Mutating an antibody Fv against PTS glucose transporter subunit IIB

The target was PTS glucose transporter subunit IIB from Mycoplasmopsis pullorum: MLLKDKIKMIFLTIITFGLIWIKWTKMKNSNLENSFYVANKLPFKMEQFYAIIPKESILSISNTHIRTNITVADASKVAIEELQKLKNVTGVVVMSNKISLVLNEYAPVLAQELLKQKGENNV

The starting Fv, numbered sequentially along each chain: VH: QVQLQESGPELVKPGASVKISCKASGYTFTNYFMSWVKQSNGKSLEWIGIIDPYFGDTNYNQKFKGKATLTVDQASSTAYMQLNSLTSEDSAVYYCVRIFLNSKEPAYWGQGTTLTVSS VL: DIVLTQSPSSIYASLGERVTLTCKASQDIHSNVNWFQQKPGKSPKTLIYRTSNLADGVPSRFSGGGSGQDYSLTISSLEFEDIGIYYCLQYYKQPLTFGGGTRLEIK

Structure prediction before any mutation:
Amino acid sequence: MLLKDKIKMIFLTIITFGLIWIKWTKMKNSNLENSFYVANKLPFKMEQFYAIIPKESILSISNTHIRTNITVADASKVAIEELQKLKNVTGVVVMSNKISLVLNEYAPVLAQELLKQKGENNV
Amino acid sequence: QVQLQESGPELVKPGASVKISCKASGYTFTNYFMSWVKQSNGKSLEWIGIIDPYFGDTNYNQKFKGKATLTVDQASSTAYMQLNSLTSEDSAVYYCVRIFLNSKEPAYWGQGTTLTVSS
Amino acid sequence: DIVLTQSPSSIYASLGERVTLTCKASQDIHSNVNWFQQKPGKSPKTLIYRTSNLADGVPSRFSGGGSGQDYSLTISSLEFEDIGIYYCLQYYKQPLTFGGGTRLEIK
């Protein structure tokens, strides 16, 4: 194998990784631009959601791949049946004061939106 | 294919404790809640409680608070129910059931564990 | 607690007959009803979930319906293998609650 061919292979490998990195960065920036469309990414409006679970009642937020978990001060005051009516909510479970919403691919999106709003009310 | 494999039958004396296991397979264990159900005399069904395998949170039927303790082991995809201070009233078949409250997915049942409490 | 009342308590029907079981809830359960079959000595088998969705592997002669407080399970043409006890289960609110069951037997 000629030295010339080895050098070409190394060079192409470096260029390929550079192009992959540029593409990943461009996709990441595109996702950031798409974050300005986050309100259109959820299948329901945040106004609808906060009408059911007031923003001030939310103590903590977490998620799994398919669930968004919201801890509230008093879950007995939350209309569970209204949560079920939200588009793409396929399950609602209450564990003491933790409300778990099954949202599948939307679960991280709701969690991120809720955390954004909670961060604005730092104590 | 969702499968829930419970531990074998138990024969225990009054006052003892027992721990029933439910090994889950065919799905991501931590994504779904697990309930436990008591069936007495082959007819009467009662919900005991539910556990979130991701966080370990539990909620119990008031009737079973202090009687039952639900836990999980994420590493083995296994749910457990411990029953304490056994009496003859605890003799029943116990099922683990994968069910979401308000869910749009089917419930899946274990094969059942028969508990007999006898002196 | 939400009470589920199943009726009738027993059905004695002929092969090929249409059979309808009912489940009445003490309050609106928003279609959160599950129907399961239990044969003697066996674990429960889910038939219908969320009122009308047929579980995998369940024959198409089974169907579910209803809304609000009133739900039903229908077997369009009864088969020998359908002998057993049928339960409804509400999973709208904790504690989860069960109907008392409907025993189905063949003449």

Binding was never measured; all structures and outcomes here are computed predictions.

Round 1 made light-chain Ser31→Asn in CDR-L1, where the serine had no stable contact with the target. Introduced into this binder, the mutation had essentially no effect on predicted binding. The asparagine also failed to engage the target, and the starting design remained the running best.

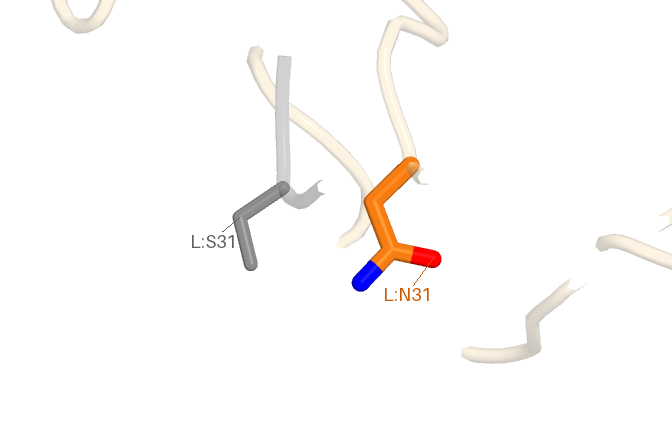
Light-chain Ser31→Asn, with no target residue near enough to draw; close-ups show the old side chain in gray, the new in orange and target residues in blue. In every panel, a dashed line is a polar contact in that particular model; a bond that most other predictions lack is treated as absent in the text.

Round 2 made light-chain Gln94→Trp in CDR-L3, where the glutamine only grazed target Val93 and Val94. The predicted binding outlook was neutral. Tryptophan formed a hydrogen bond to the backbone of target Val94, but this apparently brought no net benefit, and it was not kept.

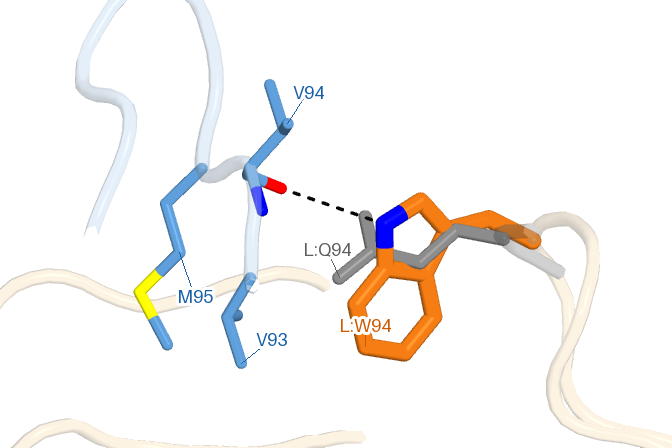
Light-chain Gln94→Trp beside target Val93, Val94 and Met95.

Round 3 combined heavy-chain Asn31→Val + Ile50→Phe + Asn102→Leu. Asn31, in CDR-H1, lay against target Ile66 and made a backbone hydrogen bond to Arg67. Ile50, in CDR-H2, touched target Met95. Asn102, in CDR-H3, touched target Gln84 and Val92 and hydrogen-bonded to the latter's backbone. Relative to the running best, the set greatly weakened the predicted association and was discarded. The Fv could not be placed reliably on the target. A lost hydrogen bond at position 102 or crowding at position 50 may have contributed, but no single mutation could be blamed.

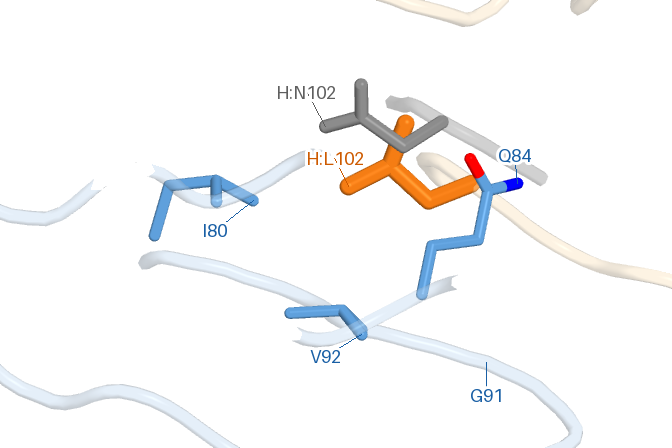
Heavy-chain Asn102→Leu with target Ile80, Gln84, Gly91 and Val92.

Round 4 combined heavy-chain Tyr54→Gln + Phe55→Leu + Lys104→Tyr. The CDR-H2 aromatics rested on target Thr64 and Asn69, respectively, while Lys104, in CDR-H3, touched target Thr90 and hydrogen-bonded to the backbones of Val89 and Thr90. The mutations left the Fv an about equally good predicted binder and were not kept. Gln54 still touched target Thr64 and added hydrogen bonds to Arg67, Asn69 and the Asn63 backbone. Leu55 met target Lys98, and Tyr104 held target Thr90 but lost Val89. The polar gains may simply have balanced the losses.

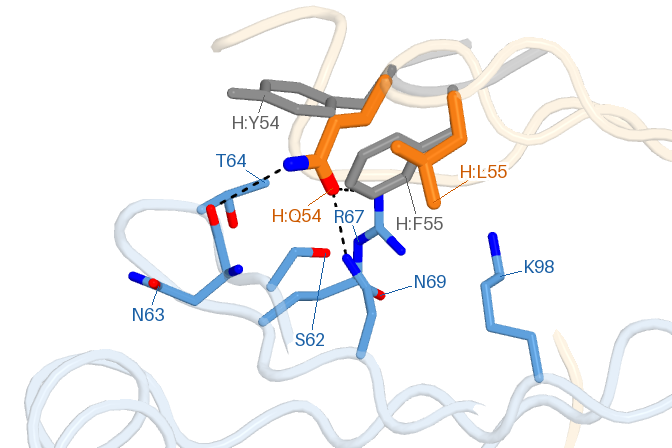
Heavy-chain Tyr54→Gln + Phe55→Leu with target Asn63, Thr64, Arg67, Asn69 and Lys98.

Round 5 made heavy-chain Lys104→Gly, removing the side chain that reached target Val89 and Thr90. In this binder, the mutation had no appreciable effect on modelled binding and was not adopted. Glycine preserved the backbone-to-backbone hydrogen bond with target Thr90, as tyrosine had, and heavy-chain Asn59 gained contact with target Met95. The main chain therefore seemed more important here than the side chain.

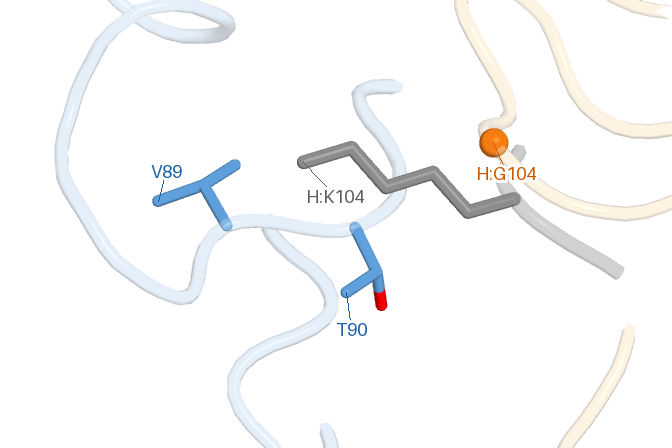
Heavy-chain Lys104→Gly beside target Val89 and Thr90.

Round 6 made heavy-chain Phe55→Tyr, adding a hydroxyl to the ring that lay against target Asn69. The computed outlook was neutral, so phenylalanine stayed. Tyrosine touched target Thr64 and hydrogen-bonded to Asn69. Such a bond replaces bonds to water, which may explain why it yielded so little.

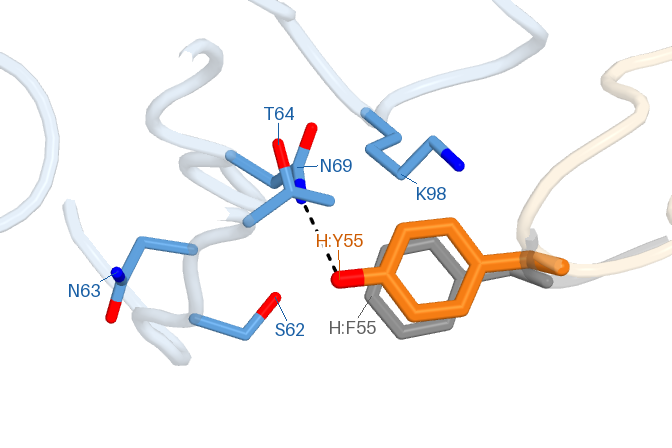
Heavy-chain Phe55→Tyr with target Ser62, Asn63, Thr64, Asn69 and Lys98.

Round 7 made heavy-chain Asn102→Ser, shortening the residue that touched target Gln84 and bonded to the Val92 backbone. Relative to the running best, this strengthened the predicted association, and it was carried forward. Serine stayed against both target residues but hydrogen-bonded to Gln84 instead. A compact polar side chain probably fitted more easily between the target helix bearing Gln84 and the strand bearing Val92.

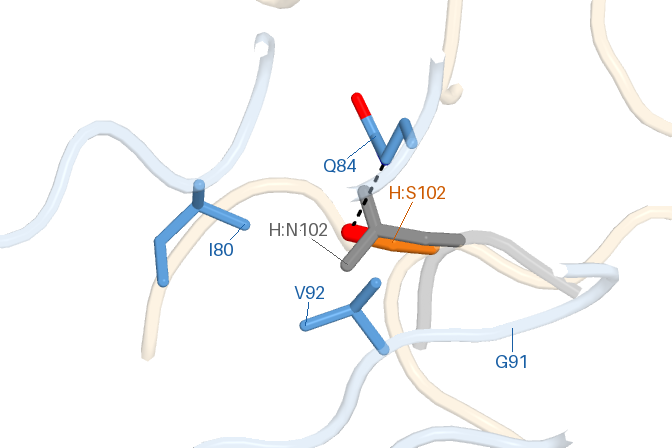
Heavy-chain Asn102→Ser with target Ile80, Gln84, Gly91 and Val92.

Round 8 combined heavy-chain Asp57→Ser + Phe100→Tyr + Ser102→Gly. Asp57, in CDR-H2, formed a salt bridge with target Lys98; Phe100, in CDR-H3, touched target Val102; and Ser102 bonded to target Gln84. The set left the Fv a far weaker predicted binder and was dropped. No dependable binding geometry emerged. Removing both a carboxylate and the hydroxyl at position 102 was a plausible cause, although the individual effects were not separated.

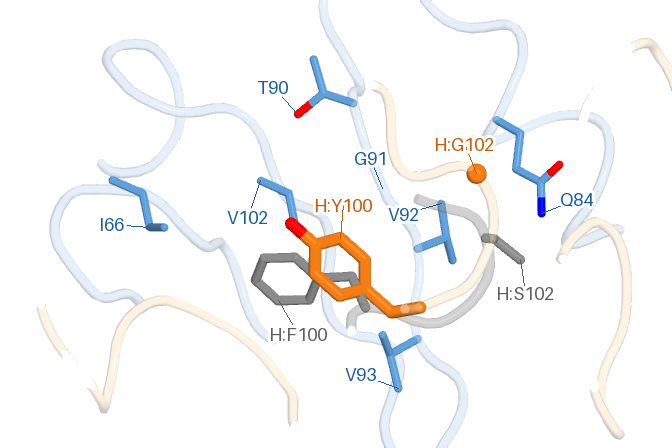
Heavy-chain Phe100→Tyr + Ser102→Gly with target residues including Gln84, Val92 and Val102.

Round 9 made heavy-chain Asp57→Val alone, replacing the partner of target Lys98. Introduced into this binder, it severely impaired predicted binding and was rejected. The complex was again too uncertain to assign contacts. Neither valine nor serine can offset a lysine's positive charge, so both rounds suggested that this salt bridge mattered.

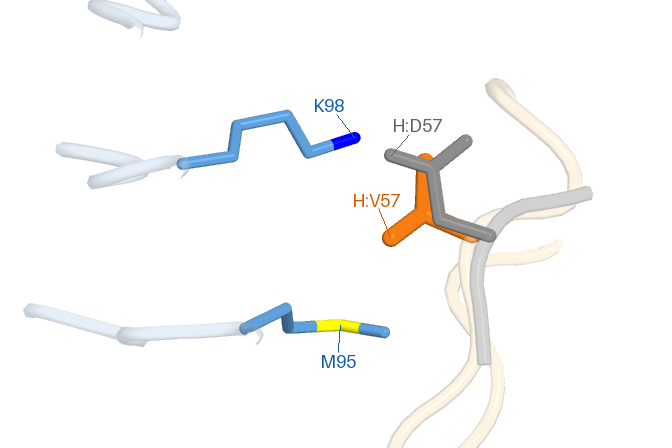
Heavy-chain Asp57→Val, overlaid on the earlier design's pose, with target Met95 and Lys98.

Round 10 made heavy-chain Phe55→Met, whose original ring now rested on target Thr64 in the running best. The predicted outlook was negative, and the mutation was set aside. Methionine lay against target Asn69 and Lys98 instead, while the light chain lost contacts with target Glu81 and Gln84. The flexible side chain may have let the Fv shift. A ring did not appear essential, since leucine had been tolerated within the round 4 combination.

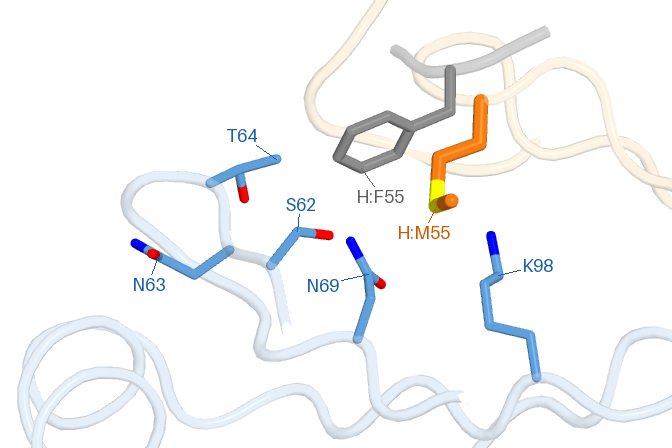
Heavy-chain Phe55→Met with target Ser62, Asn63, Thr64, Asn69 and Lys98.

Round 11 combined heavy-chain Asn31→Ser + Asp52→Met + Phe55→Leu. Asn31 contacted target Ile66 and Arg67, Asp52 in CDR-H2 formed salt bridges with target Arg67 and Lys98, and Phe55 touched target Thr64. Relative to the running best, the modelled association was much weaker, and the set was discarded. The Fv had no trustworthy placement. Losing the acid between two basic residues was the likeliest explanation, but Asp52→Met was never tested alone.

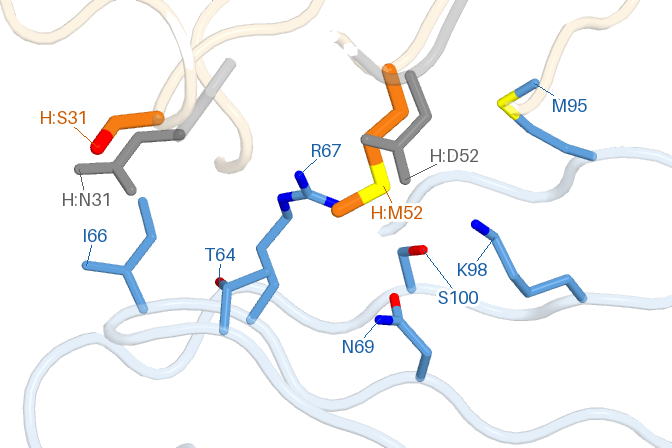
Heavy-chain Asn31→Ser + Asp52→Met, overlaid on the earlier design's pose, with target residues including Ile66, Arg67 and Lys98.

Round 12 made heavy-chain Ala107→Ser at a CDR-H3 position with no persistent target contact. The mutation left the Fv a stronger predicted binder and joined the running best. Serine made no lasting contact either. Heavy-chain Asp52 gained contact with target Met95, while heavy-chain Phe100 and Leu101 lost theirs with target Val102 and Val93. These changes did not explain the gain, though the loop may have adjusted its shape.

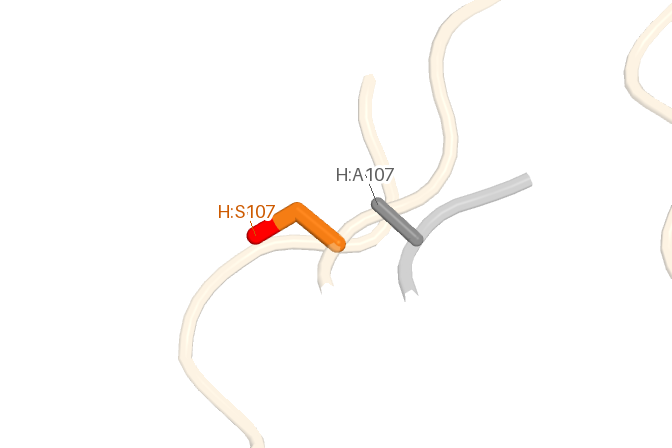
Heavy-chain Ala107→Ser, with no target residue near enough to draw.

Round 13 combined heavy-chain Pro53→Ala + light-chain His30→Tyr + light-chain Lys93→Arg, in CDR-H2, CDR-L1 and CDR-L3, respectively. Only His30 had a steady partner, target Glu81. Introduced together, the mutations improved predicted binding, and all were carried forward. Ala53 stayed out of contact, and Tyr30 still touched target Glu81. Arg93 lay against target Ile80 and hydrogen-bonded to the backbones of Ser76 and Val78. Elsewhere, light-chain Tyr92 reached target Ile80, and heavy-chain Ser102 bonded to the target Thr90 backbone. Arginine's guanidinium group suits a loop's exposed carbonyls, making it a plausible contributor, but the gain could be assigned only to the set.

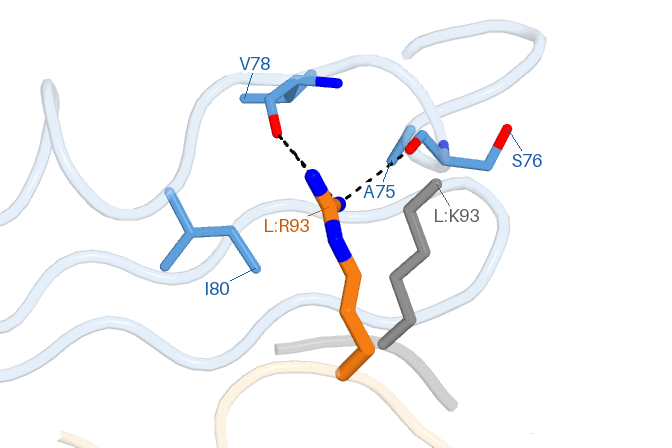
Light-chain Lys93→Arg with target Ala75, Ser76, Val78 and Ile80.

Round 14 combined heavy-chain Phe33→Ile + Tyr54→Asn + Ser103→Gly. Phe33, in CDR-H1, spanned target Arg67, Val93, Met95 and Ser100. Tyr54 touched target Thr64, and Ser103, in CDR-H3, bonded backbone to backbone with target Thr90. The computed outlook was strongly negative, and the set was dropped. Ile33 no longer reached target Ser100, Asn54 retained target Thr64, and Gly103 lost its bond. Reduced packing and a looser loop may both have contributed.

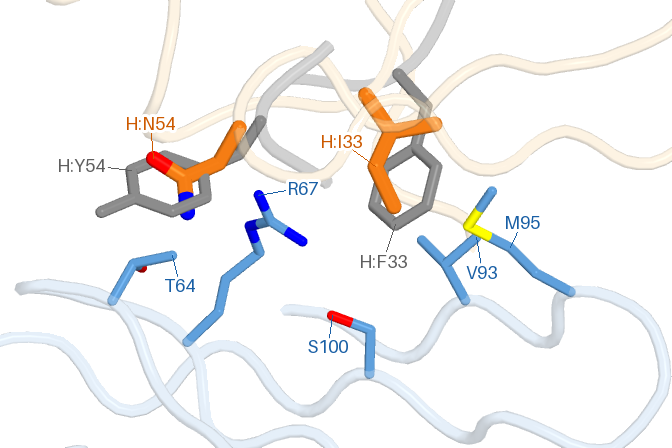
Heavy-chain Phe33→Ile + Tyr54→Asn with target Thr64, Arg67, Val93, Met95 and Ser100.

Round 15 made heavy-chain Tyr54→Leu at the contact with target Thr64. Relative to the running best, it weakened the predicted association and was not kept. Leucine maintained that contact, but heavy-chain Phe55, Asp57 and Asn59 lost their packing against target Ser62, Lys98 and Met95, respectively. Since glutamine had been tolerated in combination, this polar patch may prefer a side chain with both reach and a polar tip.

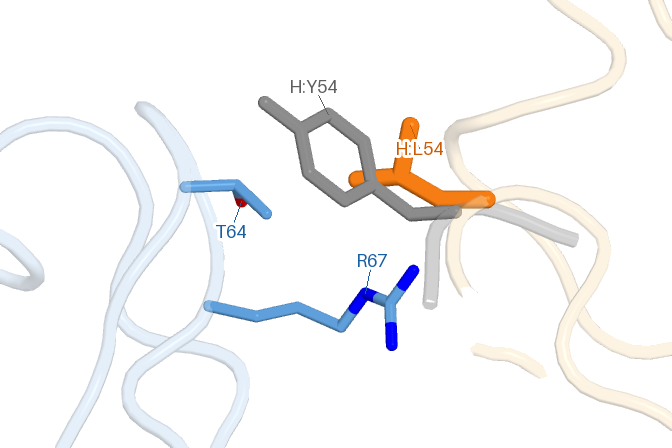
Heavy-chain Tyr54→Leu beside target Thr64 and Arg67.

Round 16 made heavy-chain Phe33→Val, replacing the ring that spanned target Arg67, Val93, Met95 and Ser100. The mutation left the Fv a weaker predicted binder and was rejected. Valine reached only target Val93, and the same CDR-H2 packing was lost as in round 15. Like isoleucine, it was probably too small to cover this stretch of the target's strands.

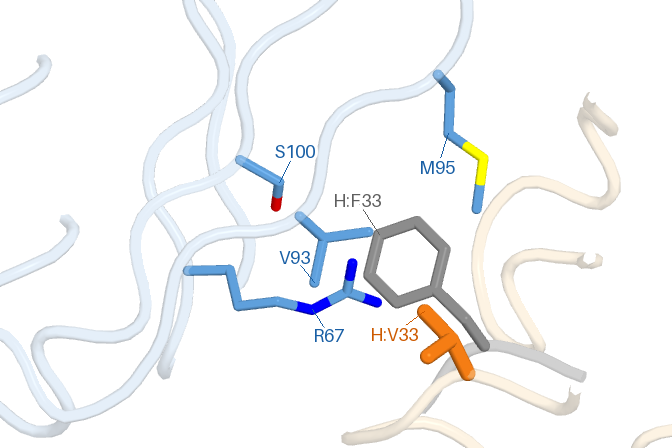
Heavy-chain Phe33→Val with target Arg67, Val93, Met95 and Ser100.

The best design overall came from round 13 and carried heavy-chain Pro53→Ala + Asn102→Ser + Ala107→Ser with light-chain His30→Tyr + Lys93→Arg. It was predicted to bind far better than the starting Fv, through a confidently modelled interface.

Its sequence was: VH: QVQLQESGPELVKPGASVKISCKASGYTFTNYFMSWVKQSNGKSLEWIGIIDAYFGDTNYNQKFKGKATLTVDQASSTAYMQLNSLTSEDSAVYYCVRIFLSSKEPSYWGQGTTLTVSS VL: DIVLTQSPSSIYASLGERVTLTCKASQDIYSNVNWFQQKPGKSPKTLIYRTSNLADGVPSRFSGGGSGQDYSLTISSLEFEDIGIYYCLQYYRQPLTFGGGTRLEIK

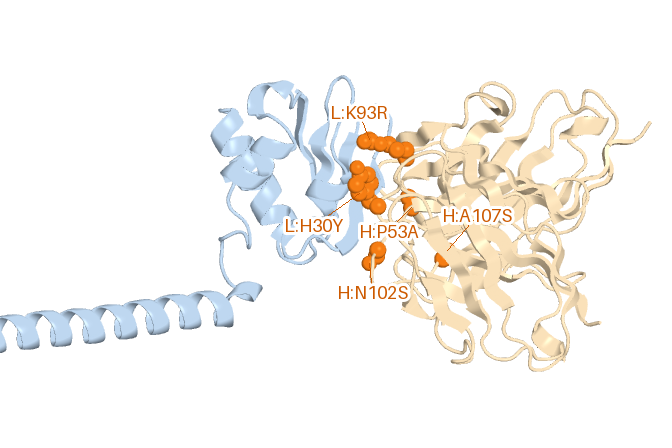
The whole final complex, with the target in pale blue, the binder in pale orange and side chains that differ from the start as orange spheres.

Against this target, the predictions favored acidic side chains at heavy-chain positions 52 and 57, facing target Arg67 and Lys98, with the more direct evidence for Asp57. They also favored a broad aromatic ring at heavy-chain 33, tyrosine or possibly glutamine at 54, and phenylalanine or tyrosine at 55. In CDR-H3, they favored small, polar serines at 102 and 107, the latter apparently acting indirectly, along with hydrogen bonding to the target Thr90 backbone. The favored light chain set Tyr30 and Tyr92 against target Glu81, Asn32 against target Gln84, and Arg93 against the target loop at Ser76 and Val78, although Tyr30 and Arg93 were tested only within a combination. The changes to avoid lay in the heavy chain: removing the acids, shrinking Phe33, or placing leucine at 54 or methionine at 55.